The starting design is a 123-residue nanobody set against a bacterial ACT domain-containing protein. It lies mainly across the target's strands and a neighboring loop, touching them with all three CDRs and part of its framework. All structures and effects on binding described here come from computed models of the complex, with nothing measured.

Target sequence: MLLTSSYNMYFYVFFKNNTTGMFSRILNQIERFGFKVKSIEDISAFADKDYVEIYIHVVEDIGIAKKVENKIKKIIDVIDCQFILKIK

Starting nanobody: QVQLQESGGGLVQAGGSLRVSCAASGRTDSIFLMAWFRQAPGKEREFLAAMNSDGDTHYGDSVRGRFTISRDYAKNSVDLQLDGLRPEDTAVYYCAALGLEEYGGTVFVKAYWGQGTQVTVSS

Co-folded model of the target and the binder:
């Protein structure tokens, strides 16, 4: 898509790492709604043992990023999720 | 760059209240999350509350219902109201922010930290 060639697109997710499979649950929501994951980074910017921050690079915005963001926010132990659009 | 400055800490009796504030300056347009943490001596840092750029708020389990995060537009600050304080709330309270940085065409998330403000709760 022409817009995707002009932007880098990411999901940021901040979550409490209490439950086995949190990473898989988050990724499942992103992929099941049609986003293709390019890369994933554990950024651990707050350096807290109980909380994890990941930054998931996706290939294109398929027009439903806000819906997926909201669904991820409703997962138990997810603190925040934001779709981020950055001009190349 | 982003600079964060906390204020409002101090000494308070158990059951009392304090308001701590975090003023952000510099390249604040790239910030997408502001958060409060605390650390007591000999303990691990603890998440308290966060506010994202949409104004959504989130709370750690131990402080839910007692602490309230809010934005003060007049002061350009993100504040944490500390109510029902107990001696175990004694800690250094830290403000943190996540912002987007760009280097060589790649976007990175960077954390910024304030220097902390001491809250001491006497029994």
């Amino acid at each position: 898509m022409l817009l995707t060639s002009s932007y880098n697109m990411y999901f940021y997710v901040f979550f409490k790492n209490n439950t086995t499979g949190m990473f898989s649950r988050i990724l499942n929501q992103i992929e099941r709604f049609g986003f293709k994951v390019k890369s994933i980074e554990d950024i651990s910017a707050f350096a807290d043992k109980d909380y994890v921050e990941i930054y998931i690079h996706v290939v294109e915005d398929i027009g439903i990023a806000k819906k997926v963001e909201n669904k991820i926010k409703k997962i138990i132990d997810v603190i925040d999720c934001q779709f981020i659009l950055k001009i190349k | 760059q982003v600079q964060l400055q906390e204020s409002g800490g101090g000494l308070v009796q158990a059951g009392g209240s304090l308001r701590v504030s975090c003023a952000a300056s510099g390249r604040t347009d790239s910030i997408f999350l502001m958060a409060w943490f605390r650390q007591a001596p000999g303990k691990e840092r603890e998440f308290l509350a966060a506010m994202n750029s949409d104004g959504d708020t989130h709370y750690g389990d131990s402080v839910r219902g007692r602490f309230t995060i809010s934005r003060d537009y007049a002061k350009n600050s993100v504040d944490l109201q500390l109510d029902g304080l107990r001696p175990e709330d004694t800690a250094v309270y830290y403000c943190a922010a996540l912002g987007l940085e760009e280097y060589g065409g790649t976007v990175f998330v960077k954390a910024y930290w304030g220097q902390g403000t001491q809250v001491t709760v006497s029994s």

Residues are numbered sequentially along each chain, with no antibody numbering scheme. Binder residues L33, F37, A96, L98, A111 and W113 gather around the target's loop residue F46, while binder F47 rests on target F14, Y51 and I79. CDR2 makes polar contacts with target D80, Q82 and nearby lysines, and CDR3 reaches target Y12, Y55 and K86. Each step mutates the baseline, meaning the best design so far, and is compared with it.

The first step, L to Q at position 33 in CDR1, is predicted to impair binding. The leucine sits against target F46 and D80. With glutamine, the calculation finds no reliable placement for the nanobody, so there are no new contacts to examine. A polar amide is plausibly a poor substitute for hydrocarbon beside an aromatic ring. We keep L33.

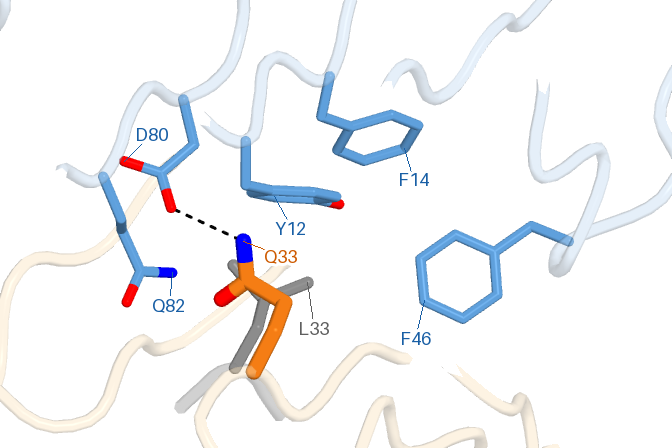
L to Q at binder position 33 near target F14, F46 and D80, with the old side chain gray, the new one orange and target residues blue. Only one of the repeated predictions is pictured each time, with dashes for its possible hydrogen bonds; the description keeps to bonds found in a majority of the models.

Step 2 makes two mutations in CDR3, L to R at position 100 and V to I at position 109, and is strongly favored by the calculation. L100 lies against target Y55, whereas R100 hydrogen bonds to target Q82 and the backbone of F83. Arginine's long reach and hydrogen bond donors suit such exposed polar groups. Position 109 goes from touching target I43 and Y55 to touching Y12, Y55 and I84, with a backbone hydrogen bond to Y55.

The whole nanobody also shifts. Binder L33 gains target F14, and the backbone of binder F47 bonds to target D48. Binder F32 gains target D80 but loses I84 and its hydrogen bond to Q82, and binder E44 loses its salt bridge to target K49. With so much moving, this step alone cannot credit either mutation. The pair becomes the baseline.

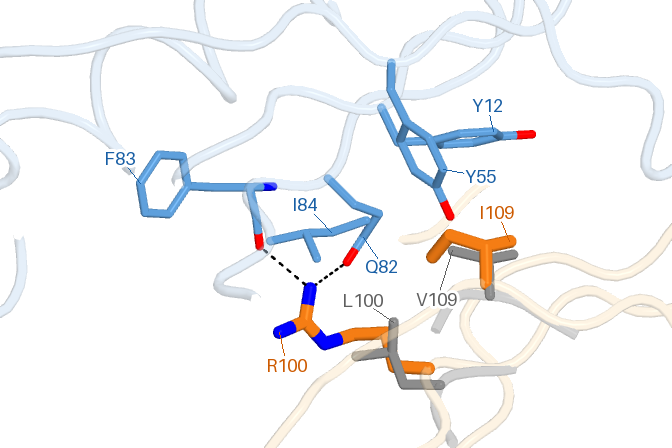
L to R at position 100 and V to I at position 109, with the old binder laid onto the new pose, near target Y12, Y55, Q82, F83 and I84.

Step 3 changes V to K at position 107 and I to M at position 109, and the calculation disfavors it. In the baseline, V107 lies on target I84 and pairs backbone to backbone with L85, much as adjacent strands do. K107 only grazes that strand. M109 keeps target Y12 and I84 but loses Y55, and binder A111 slips off target A45 and F46. Flexible side chains may hold this stretch less well than the branched ones they replace, though we cannot say which mutation is responsible. Neither is kept.

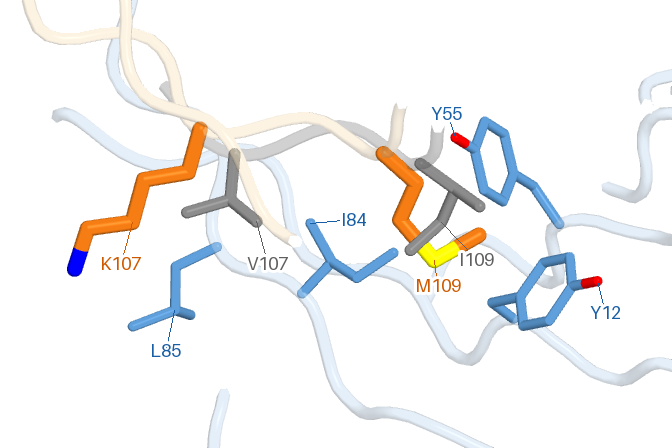
V to K at position 107 and I to M at position 109, near target Y12, Y55, I84 and L85.

In step 4, Y to F at position 59 in CDR2 leaves predicted binding essentially unchanged. Either ring only brushes target Y51, so the hydroxyl appears to contribute little. Y59 stays.

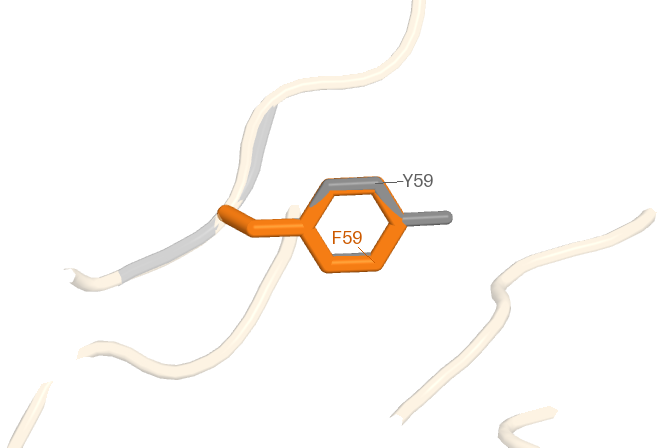
Y to F at position 59, with no target residue close enough to be drawn.

Step 5, L to F at position 33, is predicted to impair binding. The phenylalanine keeps the leucine's contacts with target F14, F46 and D80 and adds I79, but its binder neighbor F32 loses target Y12. The bulkier ring may gain its own contact at that neighbor's expense. Taken with the glutamine result, this suggests that the site needs a nonpolar side chain of moderate size. The leucine remains.

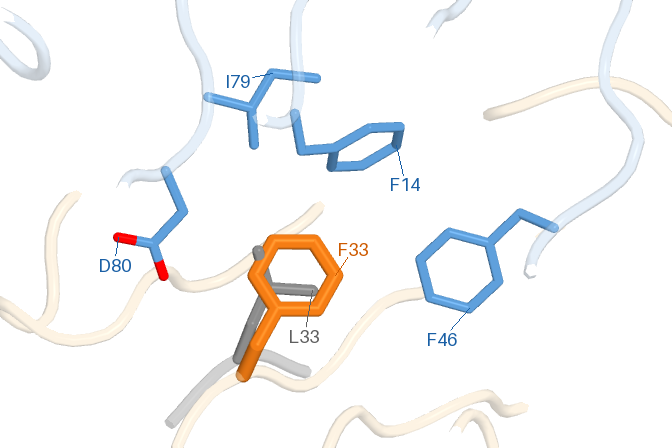
L to F at position 33, among target F14, F46, I79 and D80.

Step 6 changes L to K at position 98 in CDR3 and is predicted to improve binding. Like the leucine, the lysine lies against target Y12 and F46, and it also forms a salt bridge with target E53. Its two parts probably explain the gain: the hydrocarbon stem covers the rings while the charged tip reaches the acid. Elsewhere, binder F47 gains target F14 and binder R100 gains I84, while binder F32 and S53 lose their contacts with target D80. K98 enters the baseline.

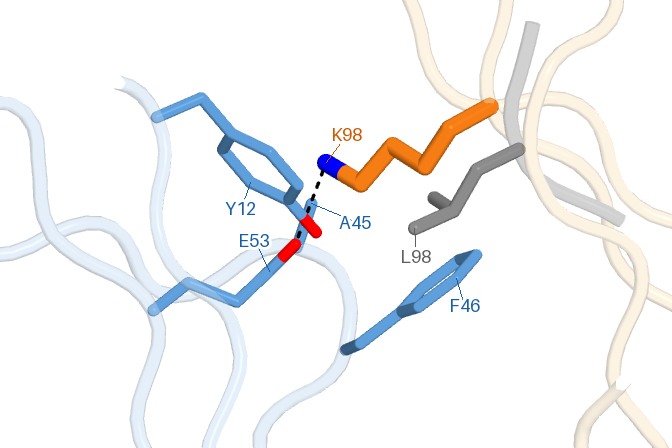
L to K at position 98, near target Y12, A45, F46 and E53.

Step 7 combines A to G at position 35 in CDR1 with A to I at position 111 in CDR3, and is strongly disfavored by the calculation. Both alanines lie at the fringe of target F46. G35 has no lasting target contact, while I111 presses on the ring. Binder L33 and A96 lose F46, L33 picks up target I79 and D80, and binder F47 loses target F14. The pocket around F46 appears to be rearranged, perhaps through crowding by isoleucine, loosening by glycine, or both. The alanines are retained.

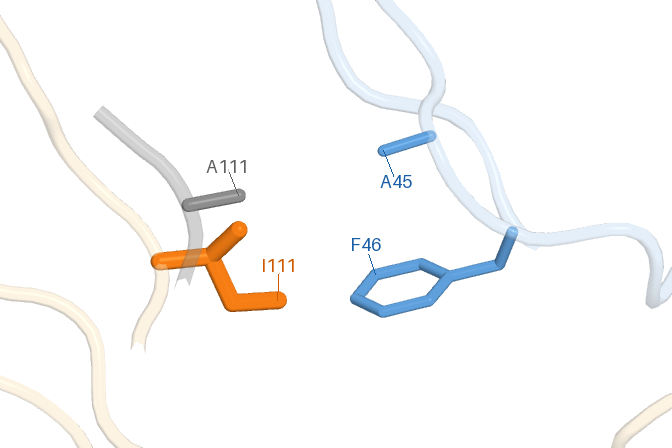
A to I at position 111, beside target A45 and F46.

The calculation favors step 8, T to S at position 106 in CDR3. Both residues touch target K86, but serine adds a hydrogen bond to the backbone of I87. Removing the methyl group may let the hydroxyl turn toward that backbone. Binder I109 also regains contact with target Y55 and binder F32 with D80, while binder R100 loses I84. S106 is carried forward.

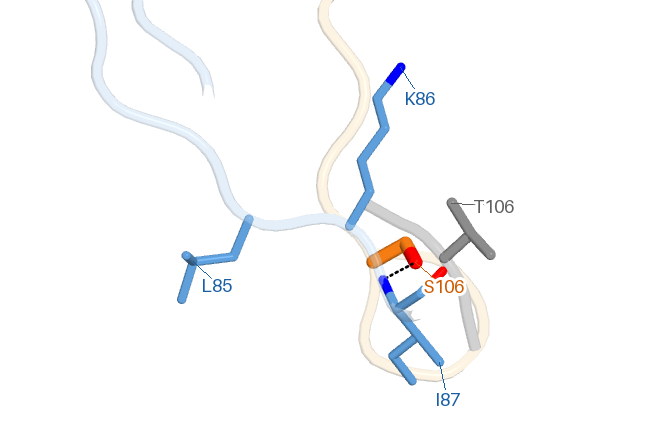
T to S at position 106, near target L85, K86 and I87.

Step 9, V to T at position 107, makes no appreciable difference to predicted binding. Threonine has nearly the shape of valine and preserves both the contact with target I84 and the backbone pairing with L85. Binder R45 gains hydrogen bonds to the backbone of target A45 and A47, while binder I109 loses Y55. The baseline stands.

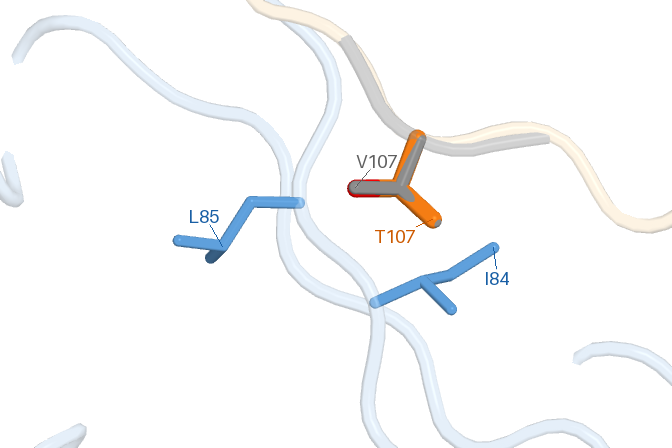
V to T at position 107, beside target I84 and L85.

Step 10 takes V to T at position 107 together with A to S at position 111, and is neutral in the calculation. The contacts shift as they do with T107 alone, and S111 only skims target A45 and F46, where the alanine rests on F46. A small polar residue seems tolerable at this rim of the pocket. Neither mutation is adopted.

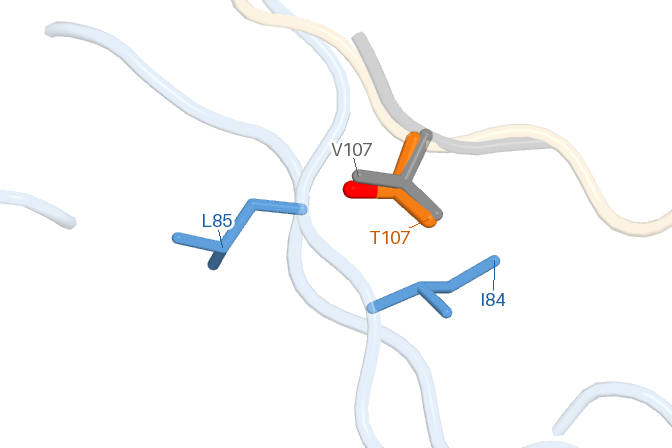
V to T at position 107 as modelled in step 10, with target I84 and L85.

With I to L at position 109, step 11 leaves predicted binding about where it is. Leucine covers the same target residues, Y12, Y55 and I84, so the exact branching seems unimportant. An unfavorable approach between binder R64 and target K16, both positive, disappears without an evident benefit. I109 stays.

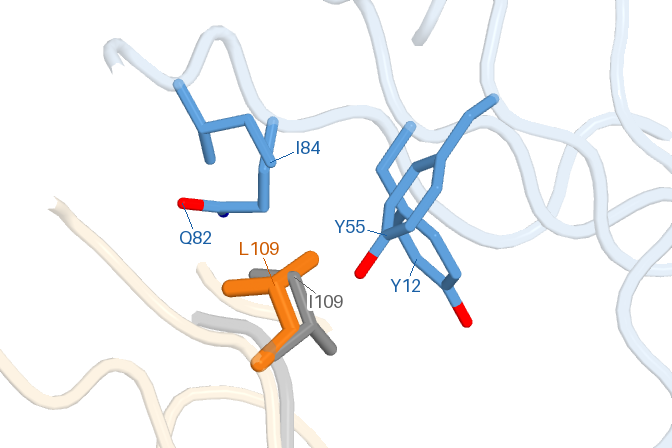
I to L at position 109, near target Y12, Y55, Q82 and I84.

Step 12, K to R at position 110 in CDR3, is neither favored nor disfavored. The charge is conserved, and neither side chain holds a consistent contact with the target. Binder I109 picks up target Q82, but the baseline is unchanged.

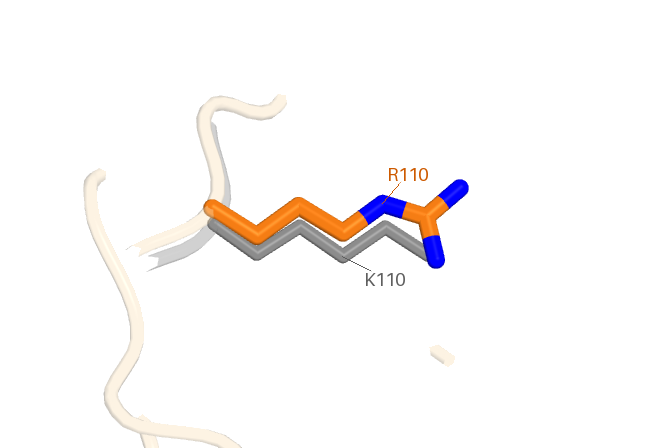
K to R at position 110, with no target residue near enough to be drawn.

Step 13 pairs S to G at position 30 in CDR1 with V to T at position 107, and predicted binding holds level. Position 30 has no persistent target contact in either form. T107 again preserves the strand contacts, while binder I109 loses target Y55. The pair is set aside.

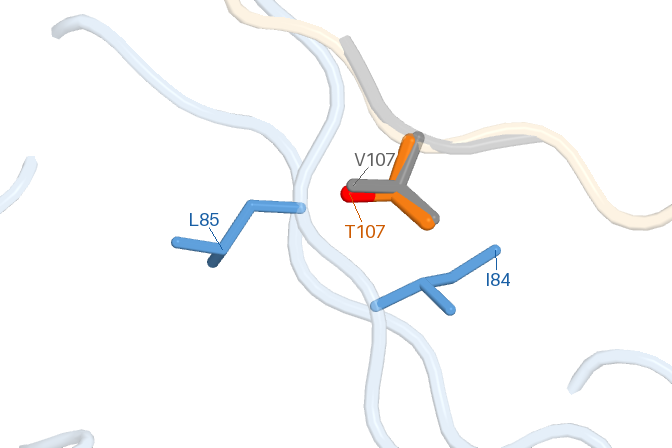
V to T at position 107 as modelled in step 13, with target I84 and L85.

In step 14, M to F at position 34 in CDR1 and F to Y at position 108 in CDR3 have little predicted effect. Neither residue at 34 engages the target, and either ring at 108 lies against target K86, with no new bond from the hydroxyl. Binder R45 gains a hydrogen bond to the backbone of target A45, and binder I109 loses Y55. We keep M34 and F108.

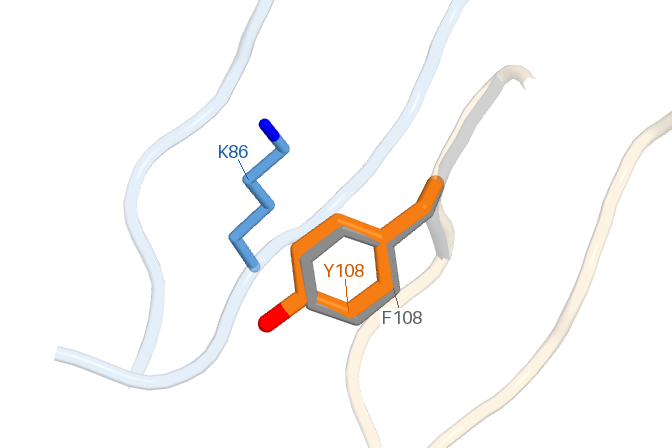
F to Y at position 108, beside target K86.

Step 15, V to I at position 107, comes out even with the baseline in the calculation. The contact with target I84 and the pairing with L85 persist. Valine, threonine and isoleucine all branch at the beta carbon and tend to adopt an extended backbone, which may be why they are interchangeable here. V107 remains.

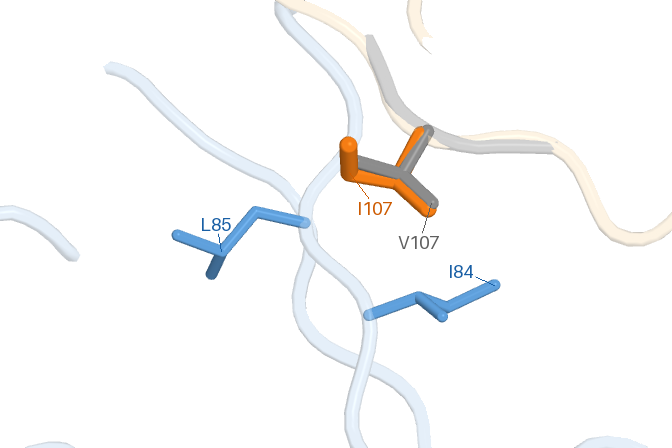
V to I at position 107, beside target I84 and L85.

Step 16 joins V to T at position 107 with F to Y at position 108, and predicted binding barely moves. Both keep their contacts along target I84, L85 and K86, while binder I109 loses Y55. Combining these conservative mutations adds no evident advantage, and they are not retained.

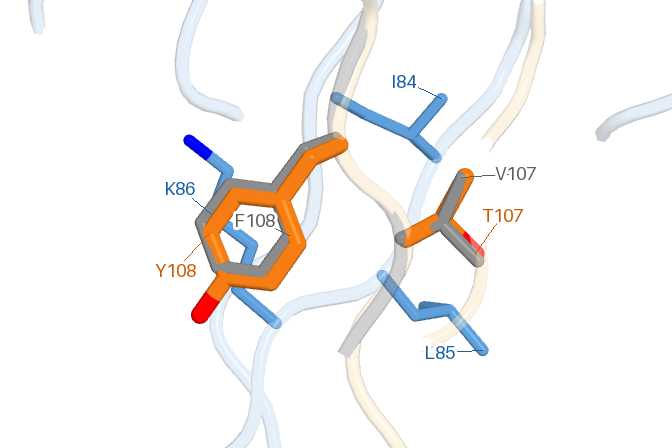
V to T at position 107 and F to Y at position 108, along target I84, L85 and K86.

For step 17, G to A at position 99 in CDR3, the calculation shows no preference. Neither residue has a stable target contact, and the loop apparently accommodates the methyl group. Binder I109 loses target Y55, a contact that comes and goes with little predicted consequence. G99 stays.

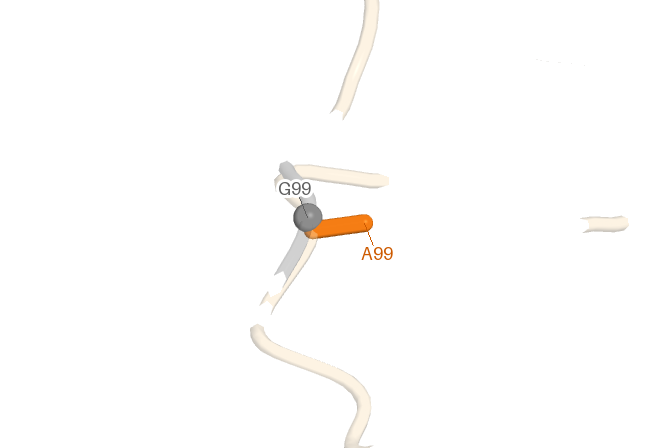
G to A at position 99, with no target residue close enough to be drawn.

Step 18, I to V at position 109, has no clear effect on predicted binding, so I109 is kept. Valine touches the same target Y12, Y55 and I84, and its backbone hydrogen bonds to Y55. This reversal undoes half of step 2 at no apparent cost. It suggests that R100 supplies most of that gain, although the baseline has since changed at other positions.

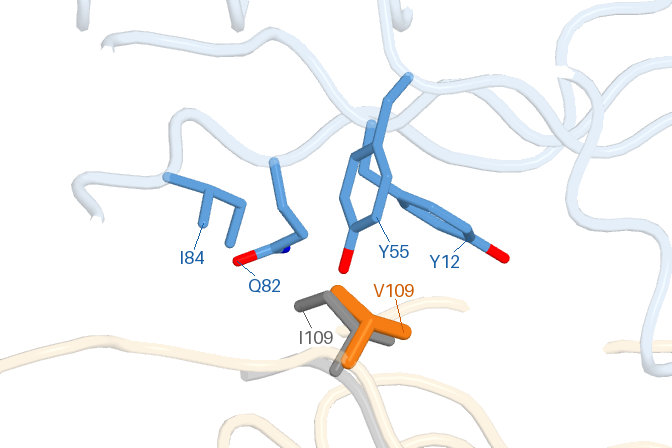
I to V at position 109, near target Y12, Y55, Q82 and I84.

The best design overall is the baseline from step 8, which carries L to K at position 98, L to R at 100, T to S at 106 and V to I at 109. Its interface is modelled with confidence, and it is predicted to bind far better than the starting nanobody.

Final nanobody: QVQLQESGGGLVQAGGSLRVSCAASGRTDSIFLMAWFRQAPGKEREFLAAMNSDGDTHYGDSVRGRFTISRDYAKNSVDLQLDGLRPEDTAVYYCAAKGREEYGGSVFIKAYWGQGTQVTVSS

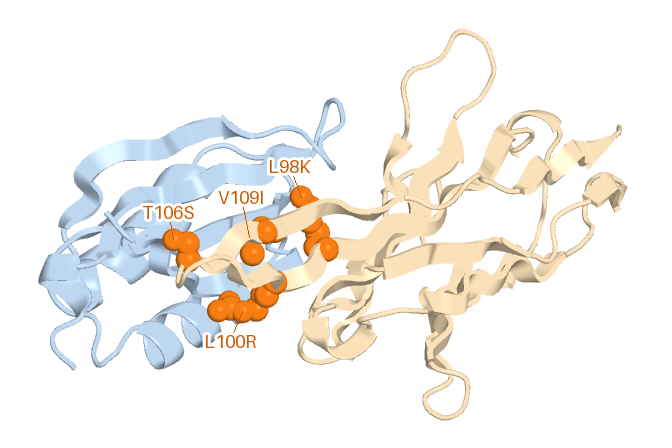
The final complex, with the target pale blue, the binder pale orange and the side chains that differ from the start shown as orange spheres.

Against this target, the predictions favor a nonpolar pocket for its F46, formed by binder L33, F37, A96, A111, W113 and the stem of K98. Leucine suits position 33 better than glutamine or phenylalanine, and glycine at 35 combined with isoleucine at 111 is best avoided. Beside the pocket, the aromatic binder residues F32 and F47 cover target Y12, F14, Y51 and I79. In CDR2, the model has binder N52 and S53 meeting target D80, and the acidic D54 and D56 meeting target K73 and K74, although no step tests these.

The predicted gains come with polar groups in CDR3 that find a specific partner: lysine at 98 for target E53, arginine at 100 for target Q82 and the F83 backbone, and serine at 106 for the target's I87 backbone. Along the target's strand from I84 to K86, the models accept a beta-branched residue at binder position 107, phenylalanine or tyrosine at 108, and valine, isoleucine or leucine at 109, but disfavor lysine at 107 together with methionine at 109. Modest changes at positions with little or no target contact offer no predicted gain.